Researcher: A leucine in one loop of the target has three binder side chains gathered against it. The target is a STY0301 family protein from Massilia, possibly a single domain of it, and the binder is a 69-residue minibinder.

Target sequence: MRFRDAVFFPLFGVILQAVADAAPKAYVCPKSISEAALHVLAPGEEWKPFVSSPLYLSGAAPADGPPARLGILREDTATKTKAGWSRRYSLDGRYPEGKWLRCDYGSLGEVSMAKRLPDDTQSCTVKGKQGEHVGEAQIEVHCL

Starting binder: MEEVLEKFREFKEGPPQYDVGKSAAQYLRLEALRRGKDFVRENREEIERLLREAGFTEEEVREVFEILE

The predicted pose of the binder on its target:
Amino acid sequence: MRFRDAVFFPLFGVILQAVADAAPKAYVCPKSISEAALHVLAPGEEWKPFVSSPLYLSGAAPADGPPARLGILREDTATKTKAGWSRRYSLDGRYPEGKWLRCDYGSLGEVSMAKRLPDDTQSCTVKGKQGEHVGEAQIEVHCL
Amino acid sequence: MEEVLEKFREFKEGPPQYDVGKSAAQYLRLEALRRGKDFVRENREEIERLLREAGFTEEEVREVFEILE
Repeated sequence: MRFRDAVFFPLFGVILQAVADAAPKAYVCPKSISEAALHVLAPGEEWKPFVSSPLYLSGAAPADGPPARLGILREDTATKTKAGWSRRYSLDGRYPEGKWLRCDYGSLGEVSMAKRLPDDTQSCTVKGKQGEHVGEAQIEVHCL
Repeated sequence: MEEVLEKFREFKEGPPQYDVGKSAAQYLRLEALRRGKDFVRENREEIERLLREAGFTEEEVREVFEILE
């Protein structure tokens, strides 16, 4: 009689996939729009346009849809200290034109640039502090 | 002013996190840049009527003008 236990215990009990934490994704707004990137079409040949300064990043937030929709969201949480500010946004619900990060430029937010976020983005935290230029903010965006 | 009413209706159709007051106020600031600095003041009654027609509450209408001021 041959006793053979071919016990290959597959090492199943050890594949605990480390659930990789869903690390926040960082998004970076361009710091400025350069003078060379700002094109002004003169209203006639007698007028000579001149752009004297870049537009500096002044704000950022997640938004409903692209910039022209003006879908401004209310933050869930906001804090402000001498060191800076932080705002958290929930992105629940329906976004028929998608979820976007909007970056604003100029002291009044005169110009915006935006990029689409993944449709499954659940929240964003926007942190900022005063930058080196008038109206400028240094901004970090992290979304889950 | 049809496009203004349509824009206000768009804001009311947003997700629950929508800040309809800020969205409408920012839209009106941009319209004033295009139409003239006095646009909102000169058309205030009609803008209020359009906001209500789009379904803004009294509180939301008040918030729009508080933000603009």

How do they meet?

Modeller: All structures and binding effects here are computed, not measured. That leucine is the target's Leu70, met by Phe11 from the binder's first helix and Tyr27 and Leu30 from its second. The binder loop between these helices runs along the target's Ile72 to Arg74, pairing backbone with backbone, and also reaches the target's Asp64, Asp92 and Tyr95.

Researcher: Each round alters the best binder so far, the reference. What do S23N and Q26E do?

Modeller: Predicted binding is improved, and both are kept. In the second helix, Ser23 hydrogen-bonds to the backbone of the target's Leu70 and Ile72. Asn23 retains only the Ile72 bond but also rests against that residue, as Glu26 does in place of Gln26. The gain cannot be assigned to either substitution alone.

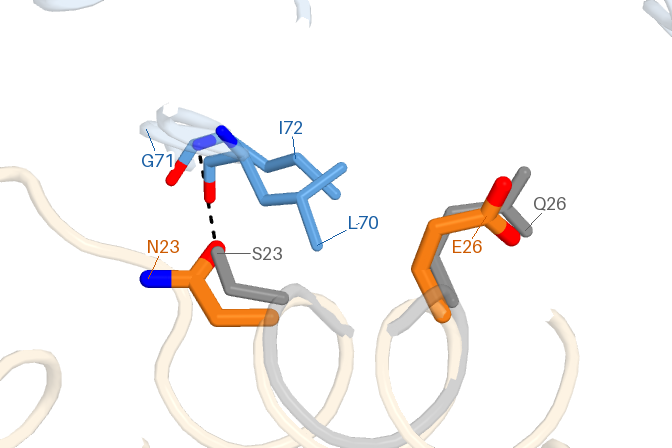
S23N and Q26E beside the target's Leu70, Gly71 and Ile72, with old side chains gray, new ones orange and target residues blue. Dashes in these pictures mark polar contacts in a single prediction; the text follows the consensus of the predictions, so the two can differ.

Researcher: What about E10P with Q17E?

Modeller: The pair is predicted to weaken binding, so the reference stands. Pro10, in the first helix, gives up Glu10's salt bridge to the target's Arg69, and proline tends to disrupt helices. In the loop, Glu17 keeps Gln17's bonds to the target's Arg74 and Tyr95 but puts a negative charge near Asp92. Either could be costly.

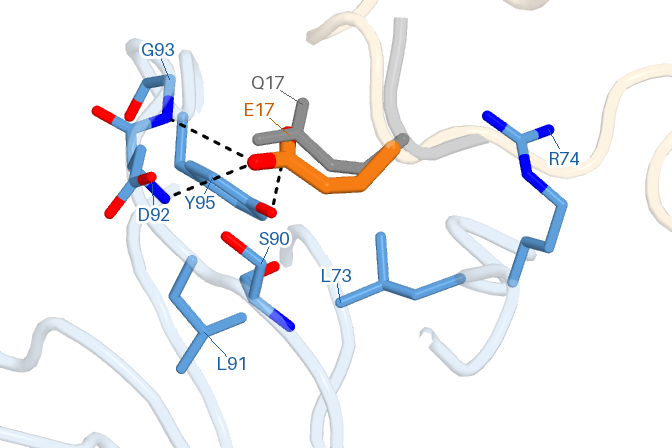
Q17E among the target's Arg74, Ser90, Asp92 and Tyr95.

Researcher: And Y18L, in the loop?

Modeller: It is expected to enhance affinity and joins the reference. Tyr18 hydrogen-bonds to the target's Asp64 and Arg69 and touches Gly71 and Leu73, whereas Leu18 simply lies against Asp64. Meanwhile the binder's Asn23 gains a bond to the backbone of the target's Gly71. Perhaps the smaller side chain lets its neighbours settle better.

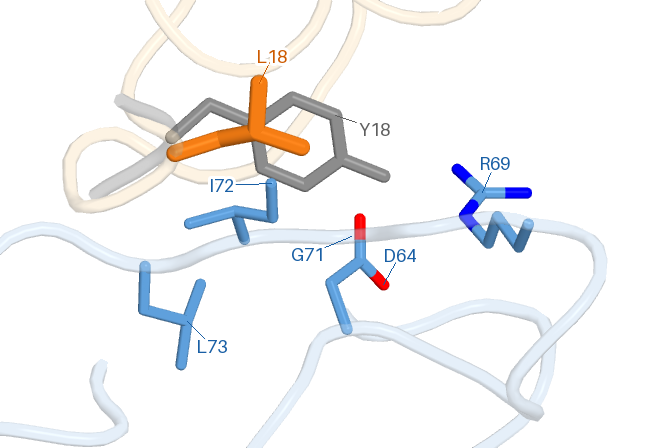
Y18L near the target's Asp64, Arg69, Gly71 and Leu73.

Researcher: What does Q17L do next door?

Modeller: Predicted binding is greatly reduced, and Gln17 stays. Leucine preserves the backbone pairing with the target's Arg74 but loses the hydrogen bonds to Tyr95 and the backbone of Ser90 and Asp92. This polar patch seems to need an amide, which can both donate and accept hydrogen bonds.

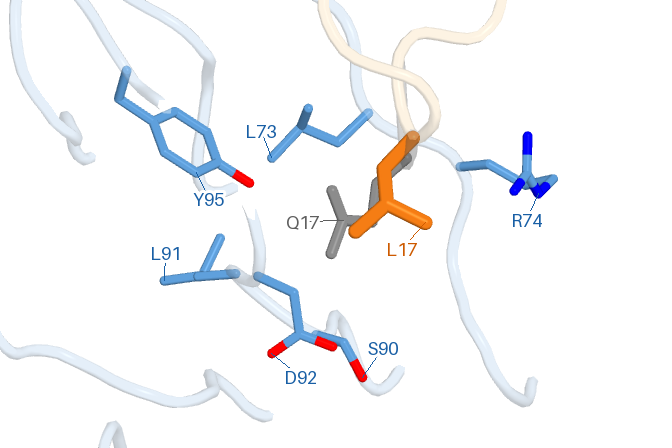
Q17L with the target's Arg74, Ser90, Asp92 and Tyr95.

Researcher: How does P15E fare?

Modeller: It is expected to hurt and is dropped. Pro15, in the loop, sits against the target's Asp64 and Tyr95. Glu15 trades those contacts for a salt bridge with Arg94, while the binder's Glu10 loses its bridge to Arg69. The new charge pair apparently cannot replace the ring's fit or its stiffening of the loop.

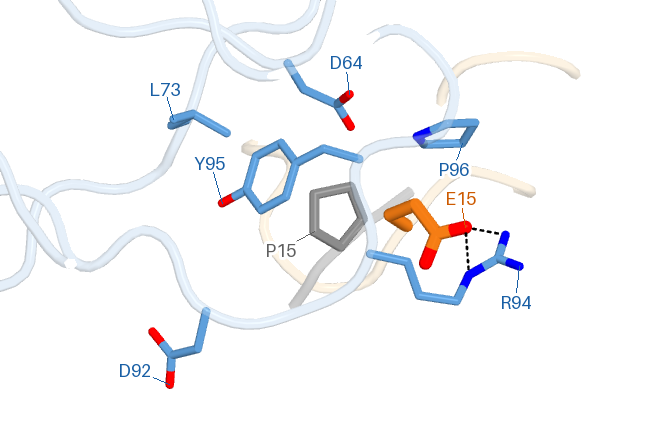
P15E near the target's Asp64, Arg94 and Tyr95.

Researcher: What happens with E10Q, N23P and Y27Q together?

Modeller: They are predicted to weaken binding severely, and none is kept. The binder can no longer be placed reliably, so its new contacts are unknown. Gln10 removes the charge that pairs with the target's Arg69, Pro23 cannot donate Asn23's hydrogen bonds and may distort its helix, and Gln27 removes a ring near Leu70. Their effects cannot be separated.

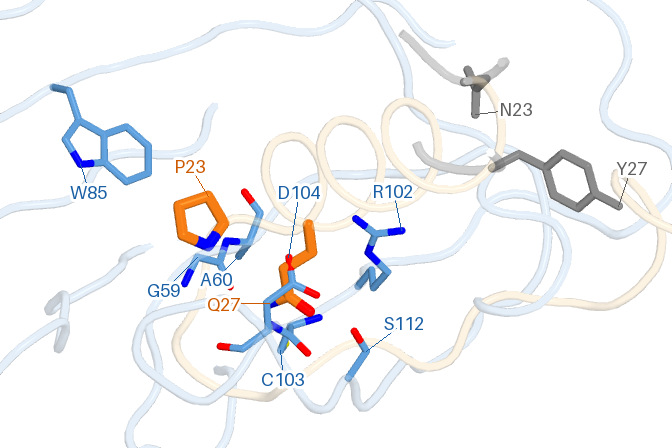
N23P and Y27Q, with the variant laid onto the earlier design's pose and target residues including Trp85, Arg102 and Asp104 drawn.

Researcher: And reversing a charge with E10R?

Modeller: Predicted binding is improved, so Arg10 is carried forward. Glu10 bridges to the target's Arg69 but also lies near the negative Glu97. With arginine, both the bridge and that repulsion go, and the backbones of binder residues 10 and 13 hydrogen-bond to Arg69. The salt bridge is evidently dispensable, and the backbone bonds may be worth more.

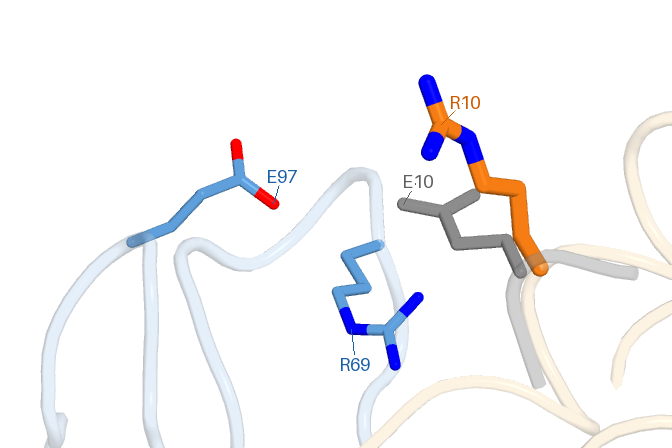
E10R beside the target's Arg69 and Glu97.

Researcher: What comes of P15S?

Modeller: A large loss of affinity is expected, and the proline stays. Ser15 still touches the target's Tyr95 but not Asp64, and the binder's Gln17 loses its bonds to the backbone of Ser90 and Asp92. As with glutamate here, neighbouring contacts shift, suggesting that proline holds the loop in shape.

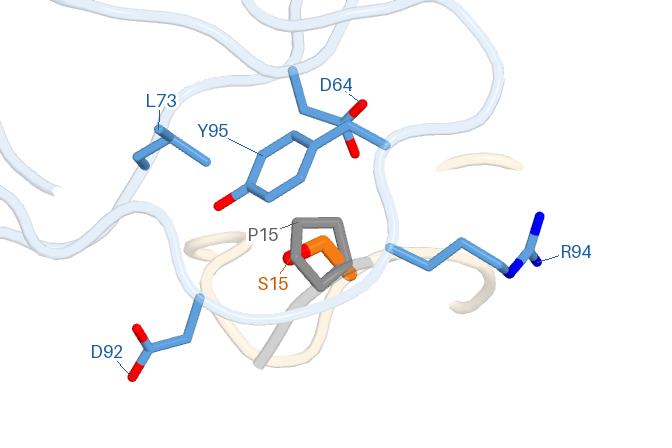
P15S near the target's Asp64, Asp92 and Tyr95.

Researcher: What about F11L and E13Q in the first helix?

Modeller: Predicted binding is sharply reduced, so both are discarded. Phe11 leans on the target's Leu70 and Glu13's backbone bonds to Arg69, but neither replacement stays in touch with the target. Leucine may lack the ring's reach, though Gln13 could share the blame.

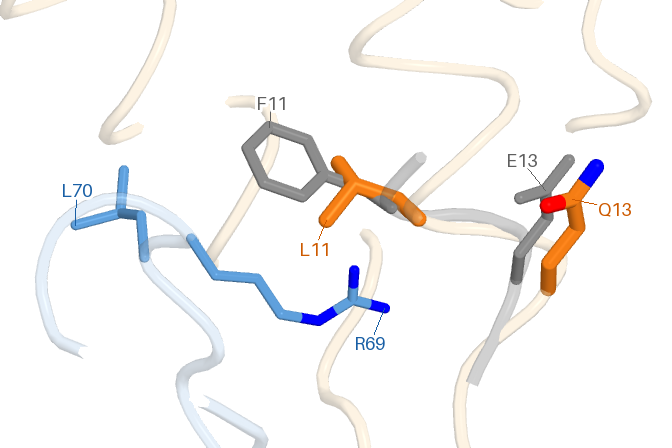
F11L and E13Q facing the target's Arg69 and Leu70.

Researcher: How do L18Y and Y27F compare with the reference?

Modeller: They are expected to hurt badly and are not adopted. Tyr18 recovers its bonds to the target's Asp64 and Arg69, and Phe27 meets Leu70, which Tyr27 only grazes. However, the binder's Arg10 loses its bond to Arg69, and Asn23 its bond to Gly71. Tyrosine is the likelier cause, since it has already fared worse than leucine in a single swap.

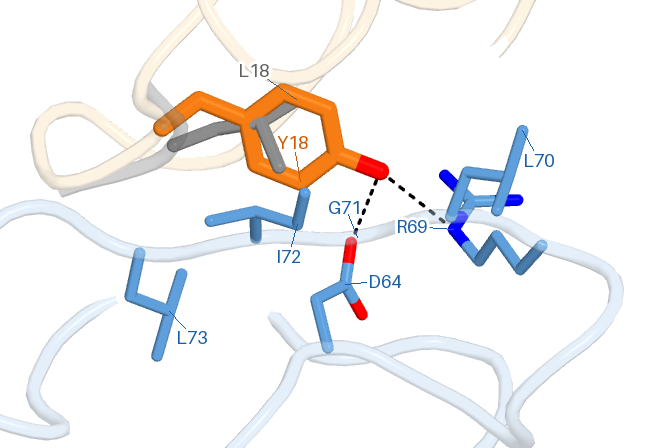
L18Y among the target's Asp64, Arg69, Gly71 and Leu73.

Researcher: And R10M?

Modeller: It is predicted to weaken binding, leaving Arg10 in place. Methionine lies against the target's Arg69 but without the backbone hydrogen bond, and the binder's Leu30 slips off Leu70. Merely avoiding a negative charge here does not seem to match what arginine offers.

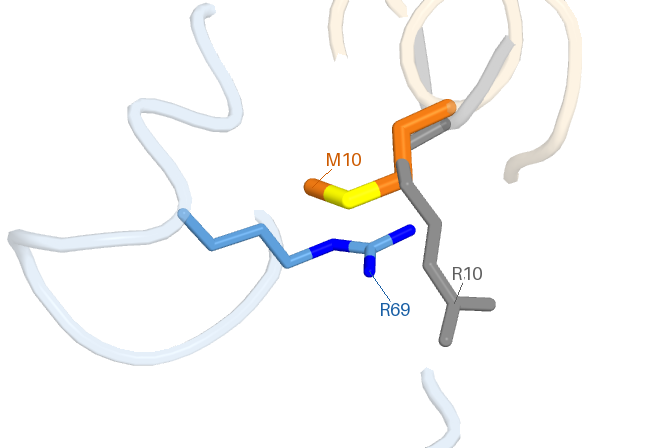
R10M beside the target's Arg69.

Researcher: What does L30W do in the second helix?

Modeller: Predicted binding is much reduced, and the substitution is dropped. Leu30 makes a hydrophobic contact with the target's Leu70, whereas tryptophan finds no lasting partner. The binder's Gln17 also loses contacts with Leu73 and Ser90. The bulky ring probably fits this edge of the interface poorly.

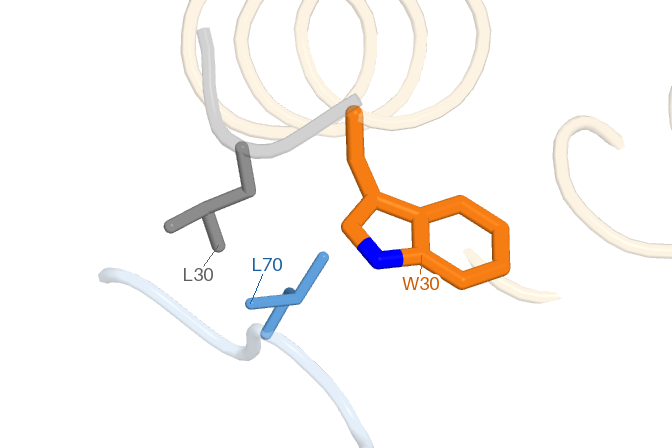
L30W near the target's Leu70.

Researcher: What about L18I with N23F?

Modeller: The pair is expected to reduce affinity greatly and is rejected. No dependable binding arrangement emerges. Leu18 and Asn23 both sit against the target's Gly71. Isoleucine branches closer to the backbone, and phenylalanine adds bulk while removing hydrogen bonds to Gly71 and Ile72, so either might spoil the fit.

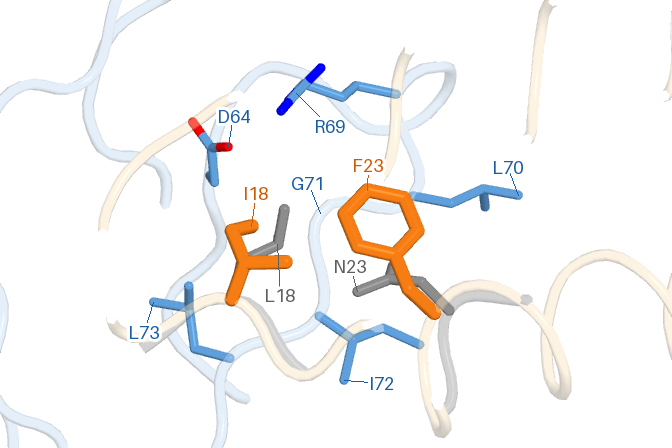
L18I and N23F around the target's Leu70, Gly71 and Ile72.

Researcher: And F11E, Q17F and D19M?

Modeller: Predicted binding is drastically reduced, so the reference is unchanged. The binder's position is again uncertain. Glu11 puts a charge where a ring meets the target's Leu70, Phe17 lacks the amide that bonds to Asp92 and Tyr95, and Met19 removes an acid beside Arg74. Each is a plausible cause.

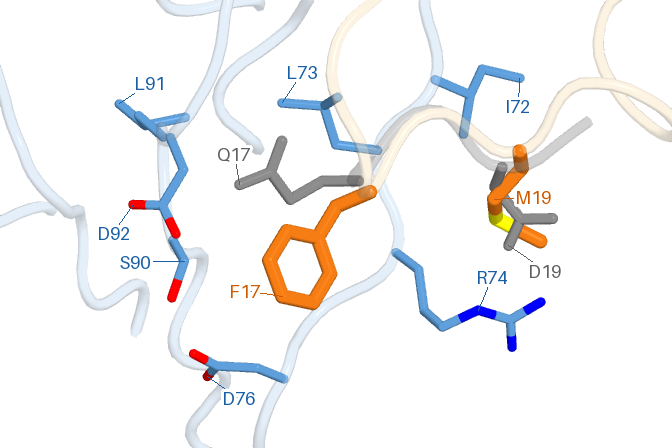
Q17F and D19M near the target's Ile72, Arg74 and Asp92.

Researcher: How does L30Y fare?

Modeller: It is predicted to weaken binding heavily, and Leu30 remains. Leucine reaches the target's Leu70, but with tyrosine the complex is too uncertain for contacts to be read. Together with tryptophan, this suggests that large aromatics do not suit the position.

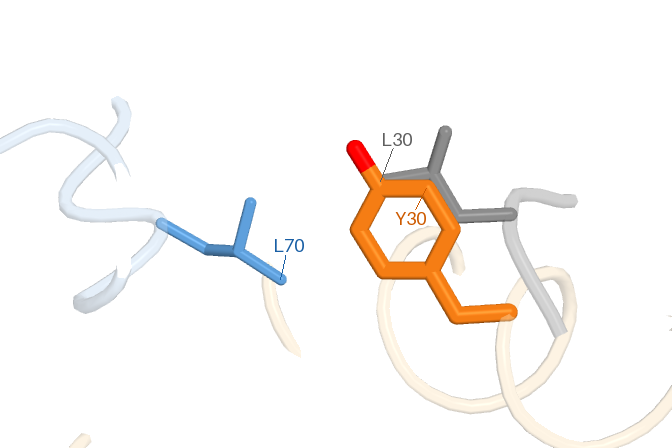
L30Y near the target's Leu70.

Researcher: What does N23L do by itself?

Modeller: It is expected to hurt a great deal and is not kept. Leu23 touches the target's Leu70 but cannot make Asn23's bonds to the backbone of Gly71 and Ile72. The binder's Lys7 also loses its bond to Ala68, and Phe11 leaves Leu70. Although the nearby target side chains are greasy, the exposed backbone appears to need a polar partner.

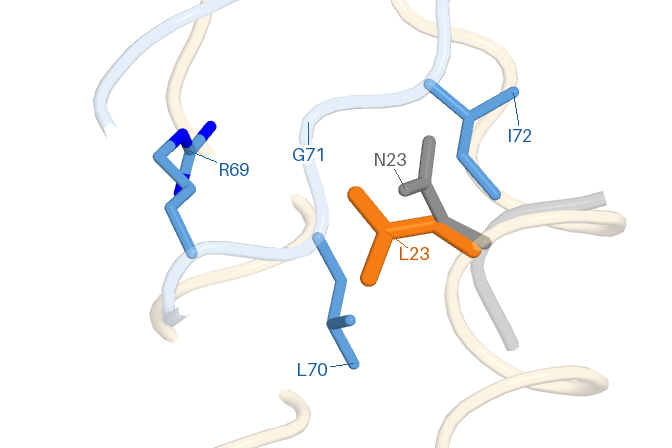
N23L against the target's Leu70, Gly71 and Ile72.

Researcher: And K7R, N23S and Y27F?

Modeller: These are expected to enhance affinity, and all three are kept. Arg7, in the first helix, bonds to the backbone of the target's Ala68 as lysine does. Ser23 bonds to the backbone of Leu70 and Ile72, replacing asparagine's bonds to Gly71 and Ile72, and Phe27 meets Leu70 more fully than tyrosine. None can take sole credit, but Phe27 is clearly compatible with a gain.

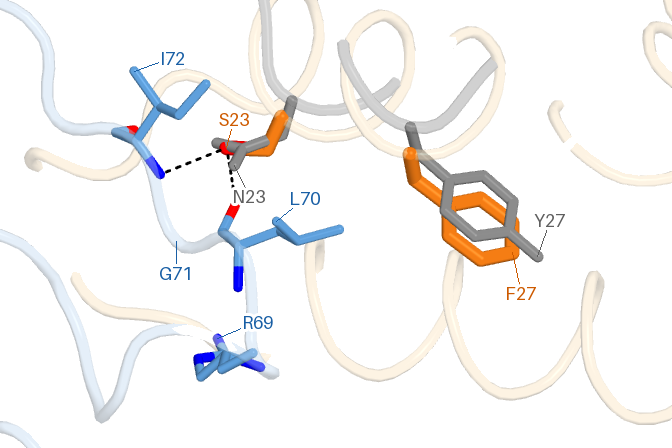
N23S and Y27F beside the target's Leu70, Gly71 and Ile72.

Researcher: Which design is best overall?

Modeller: That last one. It carries K7R, E10R, Y18L, Q26E and Y27F, with position 23 back to serine. Its predicted binding is greatly improved over the start, and its interface is modelled with confidence.

Final binder: MEEVLERFRRFKEGPPQLDVGKSAAEFLRLEALRRGKDFVRENREEIERLLREAGFTEEEVREVFEILE

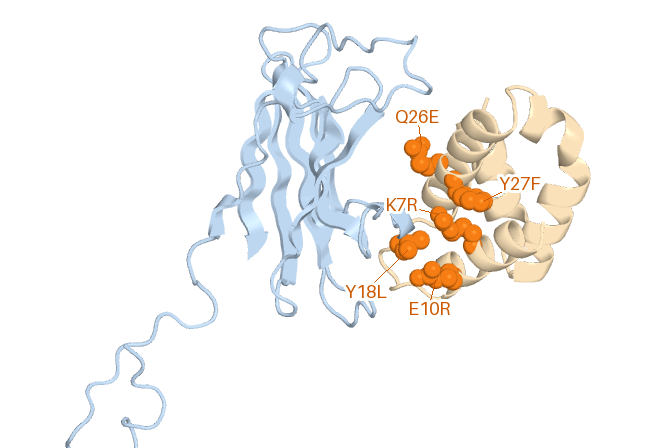
The whole final complex, with the target pale blue, the binder pale orange and side chains that differ from the start as orange spheres.

Researcher: So what does this target want from a binder?

Modeller: The predictions favor a loop that pairs its backbone with the target's Ile72 and Arg74, with proline at binder position 15, glutamine at 17 for the polar patch around Asp92 and Tyr95, and leucine at 18. They favor a small hydrogen-bond donor, serine or asparagine, at 23, and a hydrophobic cluster of Phe11, Phe27 and Leu30 around the target's Leu70. Arginine does best among the residues tried at 10, despite lying near the target's Arg69, while the separate value of Arg7, Glu26 and Phe27 is untested. They argue against replacing Pro15, against nonpolar side chains at 17 or 23, and against tyrosine at 18 or large aromatics at 30.